# An antibody Fv against a Chlorobium heavy metal transport/detoxification protein

Target sequence: MQKEFVVTGMRCSSCENLVKEALEELYGVEEVRVSHSEGVVAVSYEPSMVSSAAMIAVIEEQGFKVVS

Starting Fv: VH: QVQLLESGGKLVKPGGSLRLSCAASGFTISHKAMIWIRQAPGKGLEWISYIGSSDSDIIYADSLMGRFTISRDNAKNSLYLQMNSLRTEDTAVYYCARAQMVLLSPTIGVEIIAHWGQGTLVTVSS VL: DIVMTQSPLSLPVTPGEPASISCRSSQSLLAYEDNNALEWYLQKPGQSPQLLIYLASKRASGVPDRFSGSGSGTDFTLKISRVEAEDAGVYYCMQSLQKPHTFGGGTKVEIK

Numbering runs sequentially along each chain. Antibody residues carry a VH or VL label; unlabelled residues belong to the target.

The site centred on the end of an acidic target helix, bearing Glu21, Glu24 and Glu25, and the following loop with Leu26 and Tyr27. CDR-H1 faced the helix, while CDR-H3 hydrogen-bonded to the target backbone and joined the VL framework around Tyr27. CDR-L2 reached Met49.

All structures and binding outcomes here were predicted, not measured. Each round was compared with the parent, the best design up to that point.

## The CDR-L2 edge

Round 1 put lysine in place of VL Ser61, which lay against the target's Met49. Predicted affinity was higher, and this design became the parent. The lysine kept the Met49 contact and formed salt bridges with Glu30 and Glu46 on the target's strands. Its length and positive charge probably let it exploit carboxylates that serine could not reach.

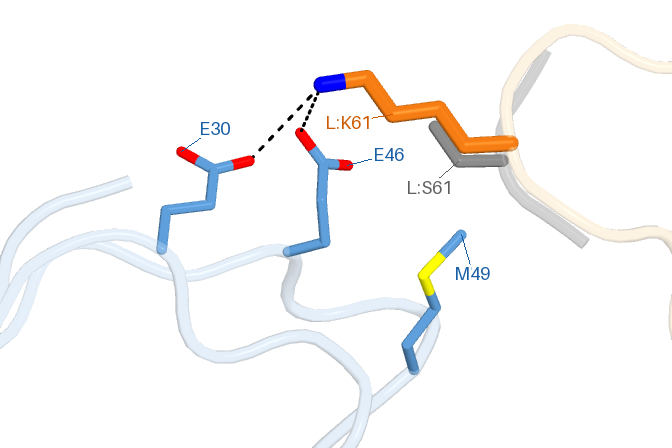
Lysine in place of VL Ser61 near Glu30, Glu46 and Met49, with the old side chain gray, the new one orange and target residues blue. These views use one predicted model apiece and draw its polar contacts as dashes; some don't hold up in repeat predictions, and the text doesn't count them.

Round 2 tried arginine in place of that VL Lys61, with serine in place of VH Arg98, phenylalanine in place of VH Leu103 and methionine in place of VH Pro106. The old VH residues had, respectively, bonded to the Glu24 backbone, rested against Leu26 and Ala54, and grazed Ala57. The predicted effect was strongly negative, and the parent stayed. No reliable pose emerged, so no single edit could be blamed.

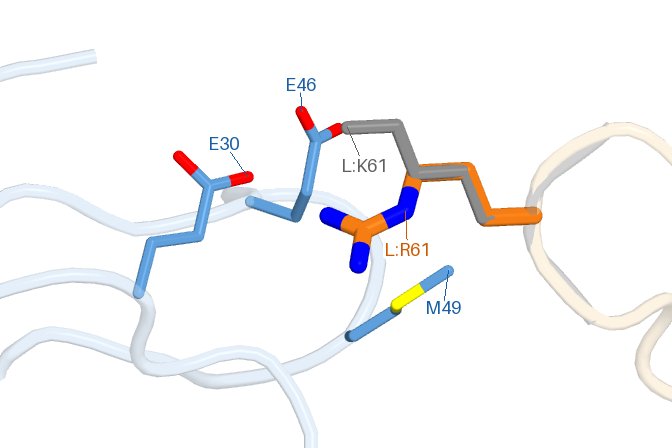
Arginine in place of VL Lys61, laid onto the parent's pose near Glu30, Glu46 and Met49.

## The heavy-chain loops at the helix end

Round 3 placed threonine in place of VH Ser30 and asparagine in place of VH Ser53, serines that brushed Glu21 and Glu25 respectively. It added valine in place of VH Ile112, a Tyr27 contact, and aspartate in place of VH Gln100, which lay along Glu25 to Tyr27 and bonded to the backbone of Glu24 and Leu26. The variant was less likely to bind, by the model, and was dropped.

VH Asp100 touched only Tyr27, and VH Lys32 and VH Arg98 lost Glu24, although VL Lys61 gained a backbone hydrogen bond to Tyr27. The aspartate was a plausible culprit, being shorter, unable to donate side-chain hydrogen bonds and negative beside an acidic helix, but it was not tested alone.

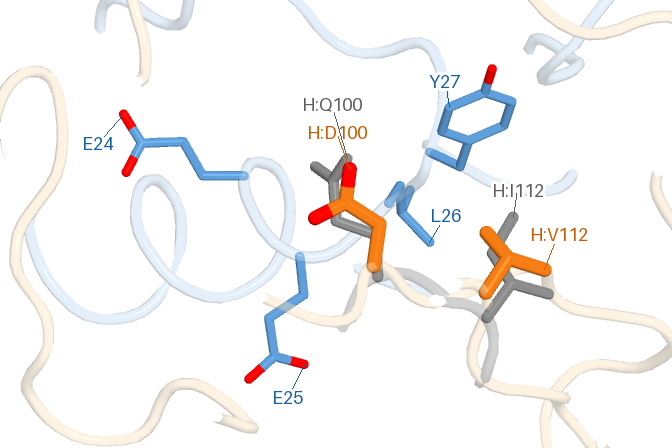
Aspartate in place of VH Gln100 and valine in place of VH Ile112, with Glu24, Glu25, Leu26 and Tyr27.

Round 4 combined serine in place of VH Lys32, valine in place of VH Met101, phenylalanine in place of VH Val102 and valine in place of VH Pro106. In that order, the originals had supplied a salt bridge to Glu24, backbone-to-backbone bonds with Glu25 and Tyr27, packing against Tyr27, and a light touch on Ala57. Predicted affinity was far lower, and the set was discarded. The complex could not be placed with confidence; losing the salt bridge and crowding Tyr27 were both possible causes.

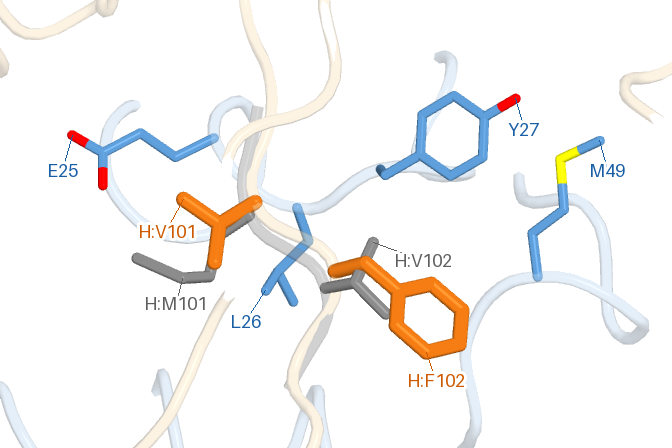
Valine in place of VH Met101 and phenylalanine in place of VH Val102, with Glu25, Leu26, Tyr27 and Met49.

Round 5 set glutamate in place of both VH Ser30 and VH Lys32, phenylalanine in place of VH His31, and leucine in place of VH Met101. The serine and histidine had touched Glu21, the lysine had paired with Glu24, and the methionine had backbone bonds to Glu25 and Tyr27. These edits were expected to hurt badly and were not kept. There was no trustworthy pose, but the new carboxylates may well have repelled the target's glutamates.

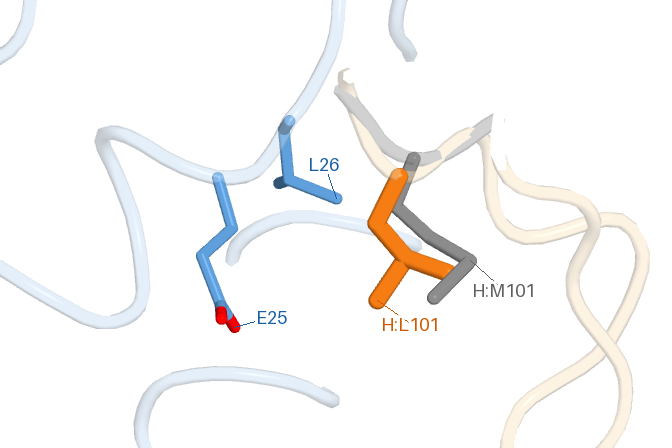
Leucine in place of VH Met101, laid onto the parent's pose beside Glu25 and Leu26.

Round 6 tested only isoleucine in place of VH Met101, with its backbone bonds to Glu25 and Tyr27. Predicted affinity was essentially unchanged, so the parent stood. Those bonds survived, and the isoleucine added packing against Glu25. The position seemed to work mainly through its main chain.

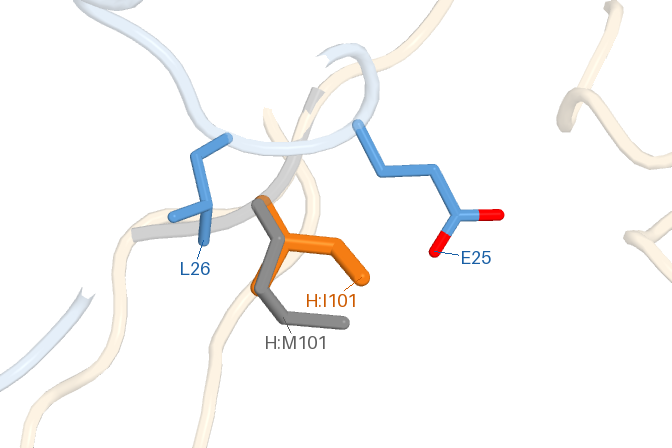
Isoleucine in place of VH Met101, beside Glu25 and Leu26.

In round 7, arginine went in place of VH Ser53, at the fringe of Glu25. The predicted effect was neutral, and the serine stayed. The arginine skimmed Glu21, Ala22 and Glu25 without forming a salt bridge, suggesting that merely bringing a positive charge nearby was not enough.

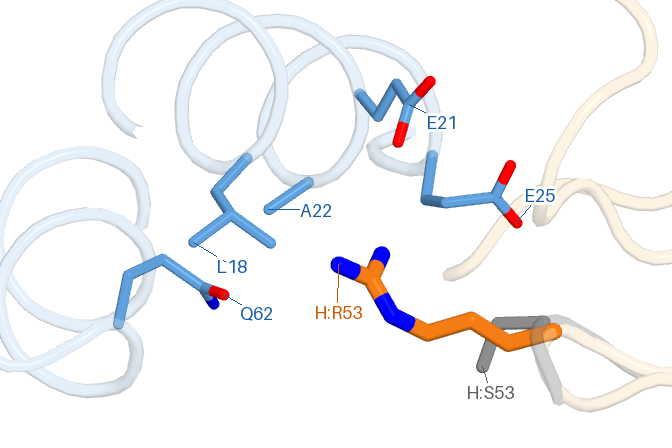
Arginine in place of VH Ser53, with Leu18, Glu21, Ala22, Glu25 and Gln62.

Round 8 isolated serine in place of VH Arg98, the hydrogen-bond donor to the Glu24 backbone. Predicted affinity was lower, and the arginine was retained. Serine made no lasting contact, VH Lys32 lost Glu24, and VH Gln100 lost its bond to Leu26; a new backbone bond from VL Lys61 to Tyr27 did not compensate. The arginine apparently steadied a network extending beyond its own contact.

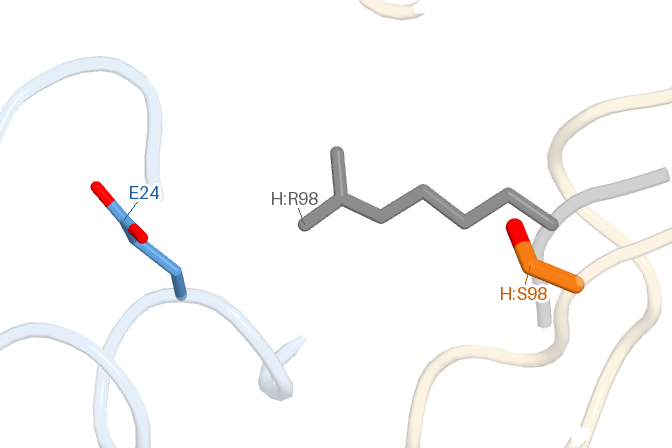
Serine in place of VH Arg98, near Glu24.

## The Leu26 patch and Glu25

Round 9 introduced histidine in place of VH Leu103, which sat against Leu26 and Ala54. By the model, this design was less likely to bind, and it was set aside. Histidine touched the same residues, so the contacts did not explain the loss. A flat, polar ring may suit this aliphatic patch less well than leucine.

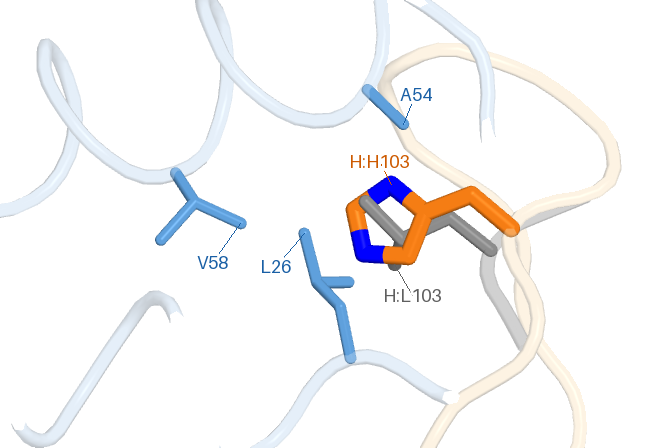
Histidine in place of VH Leu103, with Leu26, Ala54 and Val58.

Round 10 put lysine in place of VH Ala33, which had no persistent contact with the target. The edit was expected to help and gave the next parent. VH Lys33 formed a salt bridge with Glu25, and VH Ser53 gained a hydrogen bond to the same glutamate. The likely benefit was a direct partner for a previously unpaired charge.

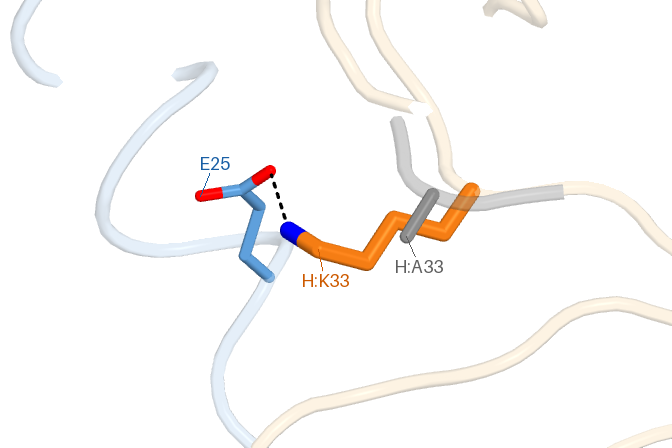
Lysine in place of VH Ala33, near Glu25.

Round 11 tried isoleucine in place of VH Leu103, which in this parent leaned on Leu26. The predicted effect was negative, so leucine stayed. The Leu26 contact persisted, leaving no obvious explanation. Since both residues are hydrophobic and equal in size, shape probably mattered: isoleucine branches closer to the backbone.

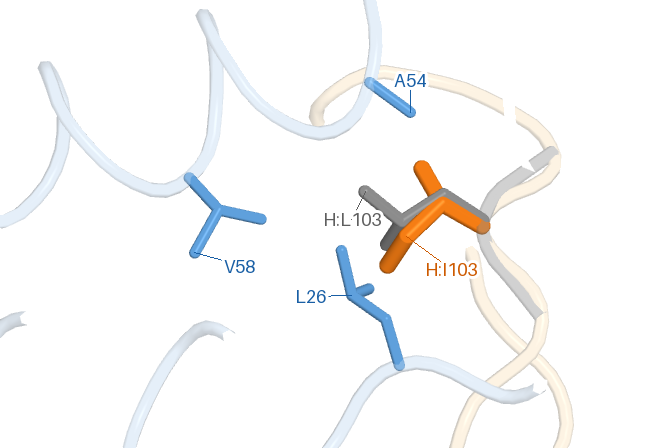
Isoleucine in place of VH Leu103, with Leu26, Ala54 and Val58.

Round 12 brought arginine in place of VH Ser53, now hydrogen-bonded to Glu25; glutamine in place of VH Glu111, which had no regular target contact; and histidine in place of VL Arg59, which grazed Met49. Predicted affinity was higher, and all three were carried forward.

VH Arg53 lay against Glu25, VH Gln111 remained off the target, and VL His59 still only brushed Met49. VL Lys61 gained a backbone bond to Tyr27. Removing a negative charge near an acidic target may have contributed, but the credit could not be divided, and the arginine alone had been neutral in an earlier parent.

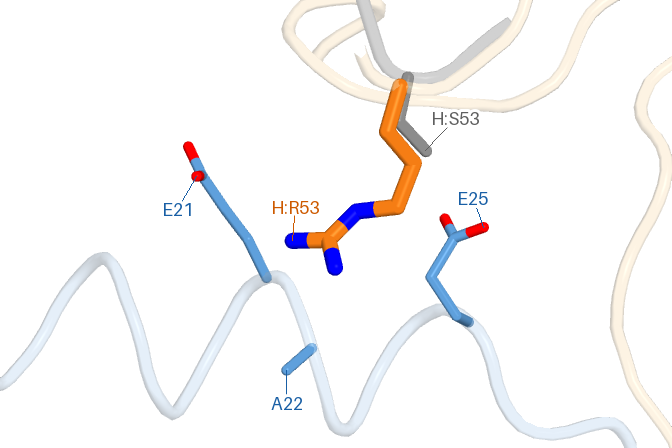
Arginine in place of VH Ser53, with Glu21, Ala22 and Glu25.

## Around Tyr27 and its loop

Round 13 tested valine in place of VH Ile112, one of the residues surrounding Tyr27. The design was about as likely to bind, by the model, and the parent was kept. Valine still met the ring, so isoleucine's extra carbon appeared dispensable.

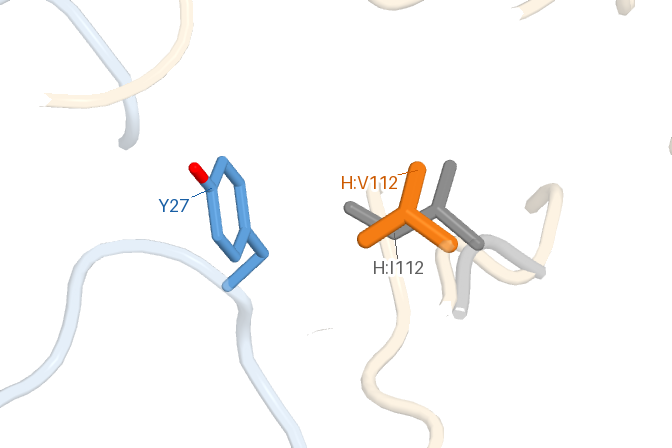
Valine in place of VH Ile112, beside Tyr27.

Round 14 used lysine in place of VH Arg53, asparagine in place of VH Leu103 and leucine in place of VH Pro106, which had touched Glu25, Leu26 and, faintly, Ala57. It also put leucine in place of VL Lys61, then engaged with Tyr27, Glu30 and Met49. Predicted affinity was much lower, and none was adopted.

VH Lys53 made a salt bridge with Glu25, and VH Leu106 skimmed Ala57 and Glu61. However, VH Asn103 only grazed Leu26 and Val58, while VL Leu61 lay against Glu46 and Met49 with no polar bonds. Weaker hydrophobic packing and the lost Glu30 pairing probably outweighed the new bridge.

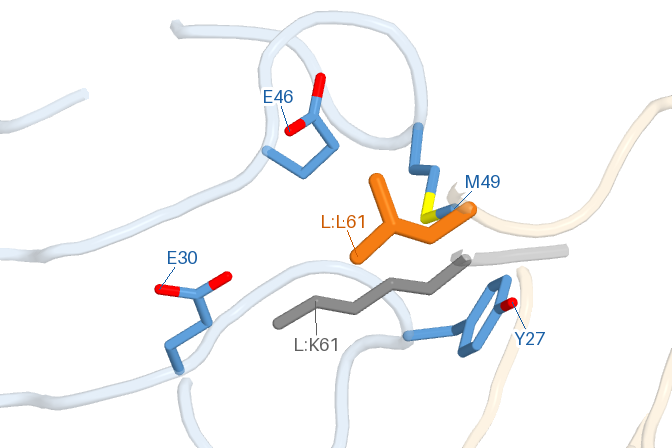
Leucine in place of VL Lys61, with Tyr27, Glu30, Glu46 and Met49.

Round 15 placed leucine in place of VH Lys32 and histidine in place of VH Arg98, both partners of Glu24, with leucine in place of the backbone-bonded VH Met101. The variant was far less likely to bind, by the model, and the parent remained. VH Leu101 kept its backbone bonds and lay against Glu25 and Leu26, and VH Lys33 added packing with Glu25. But the other new residues lost the target, and VH Gln100 slipped from Glu25 and Leu26. Releasing Glu24 was the likeliest cause.

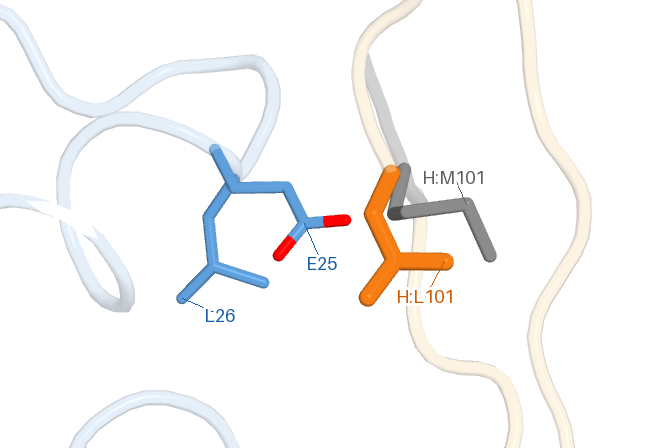
Leucine in place of VH Met101, beside Glu25 and Leu26.

Round 16 combined aspartate in place of VH Thr28 and serine in place of VH Gly109, both without stable target contacts, with isoleucine in place of VH Met101 and valine in place of VH Ile112, which engaged the Glu25 and Tyr27 backbone and the Tyr27 side chain respectively. The predicted effect was positive, and the set was kept.

VH Ile101 retained the backbone bonds and added packing with Glu25 and Leu26, while VH Val112 still touched Tyr27. Each had been neutral alone, and the other edits made no lasting contact, so the contacts did not clearly explain the gain.

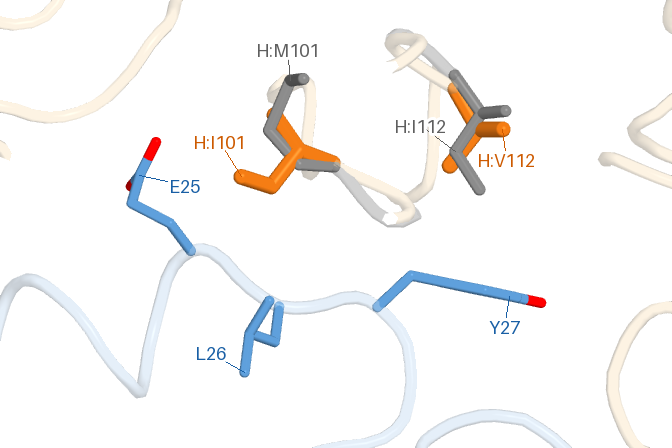
Isoleucine in place of VH Met101 and valine in place of VH Ile112, with Glu25, Leu26 and Tyr27.

## The whole interface

The round 16 design was the best overall, carrying the edits of rounds 1, 10, 12 and 16. Its interface was confidently modelled, and its predicted affinity was far higher than at the start.

Final Fv: VH: QVQLLESGGKLVKPGGSLRLSCAASGFDISHKKMIWIRQAPGKGLEWISYIGRSDSDIIYADSLMGRFTISRDNAKNSLYLQMNSLRTEDTAVYYCARAQIVLLSPTISVQVIAHWGQGTLVTVSS VL: DIVMTQSPLSLPVTPGEPASISCRSSQSLLAYEDNNALEWYLQKPGQSPQLLIYLASKHAKGVPDRFSGSGSGTDFTLKISRVEAEDAGVYYCMQSLQKPHTFGGGTKVEIK

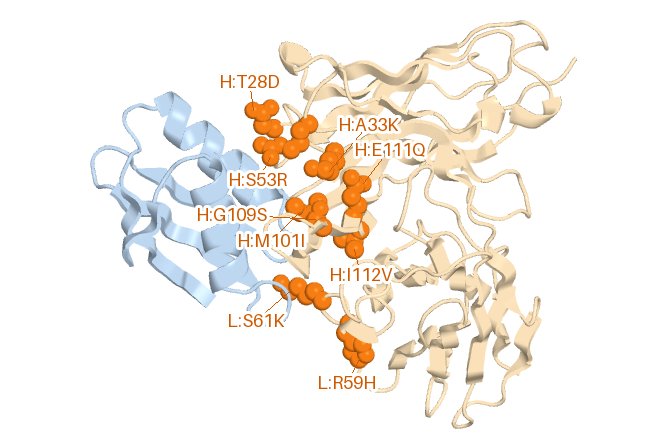
The final complex, with the target pale blue, the Fv pale orange and side chains that differ from the start as orange spheres.

The predictions favored lysines that paired directly with the target's glutamates: VH Lys32 with Glu24, VH Lys33 with Glu25, and VL Lys61 with Glu30 and Glu46. They also favored long hydrogen-bond donors, VH Arg98 and VH Gln100, at the backbone around the helix end. VH position 101 supplied main-chain bonds and accepted methionine or isoleucine.

The nonpolar core paired Tyr27 with VH Val102, VH Ala114, VL Leu51, VL Tyr54 and either isoleucine or valine at VH 112. At Leu26 and Ala54, the model preferred VH Leu103 even to isoleucine.

The predictions argued against removing the partners of Glu24, reshaping or making polar the side chain at VH 103, and, less certainly because those edits came in groups, putting acidic residues directly against the target's acidic helix.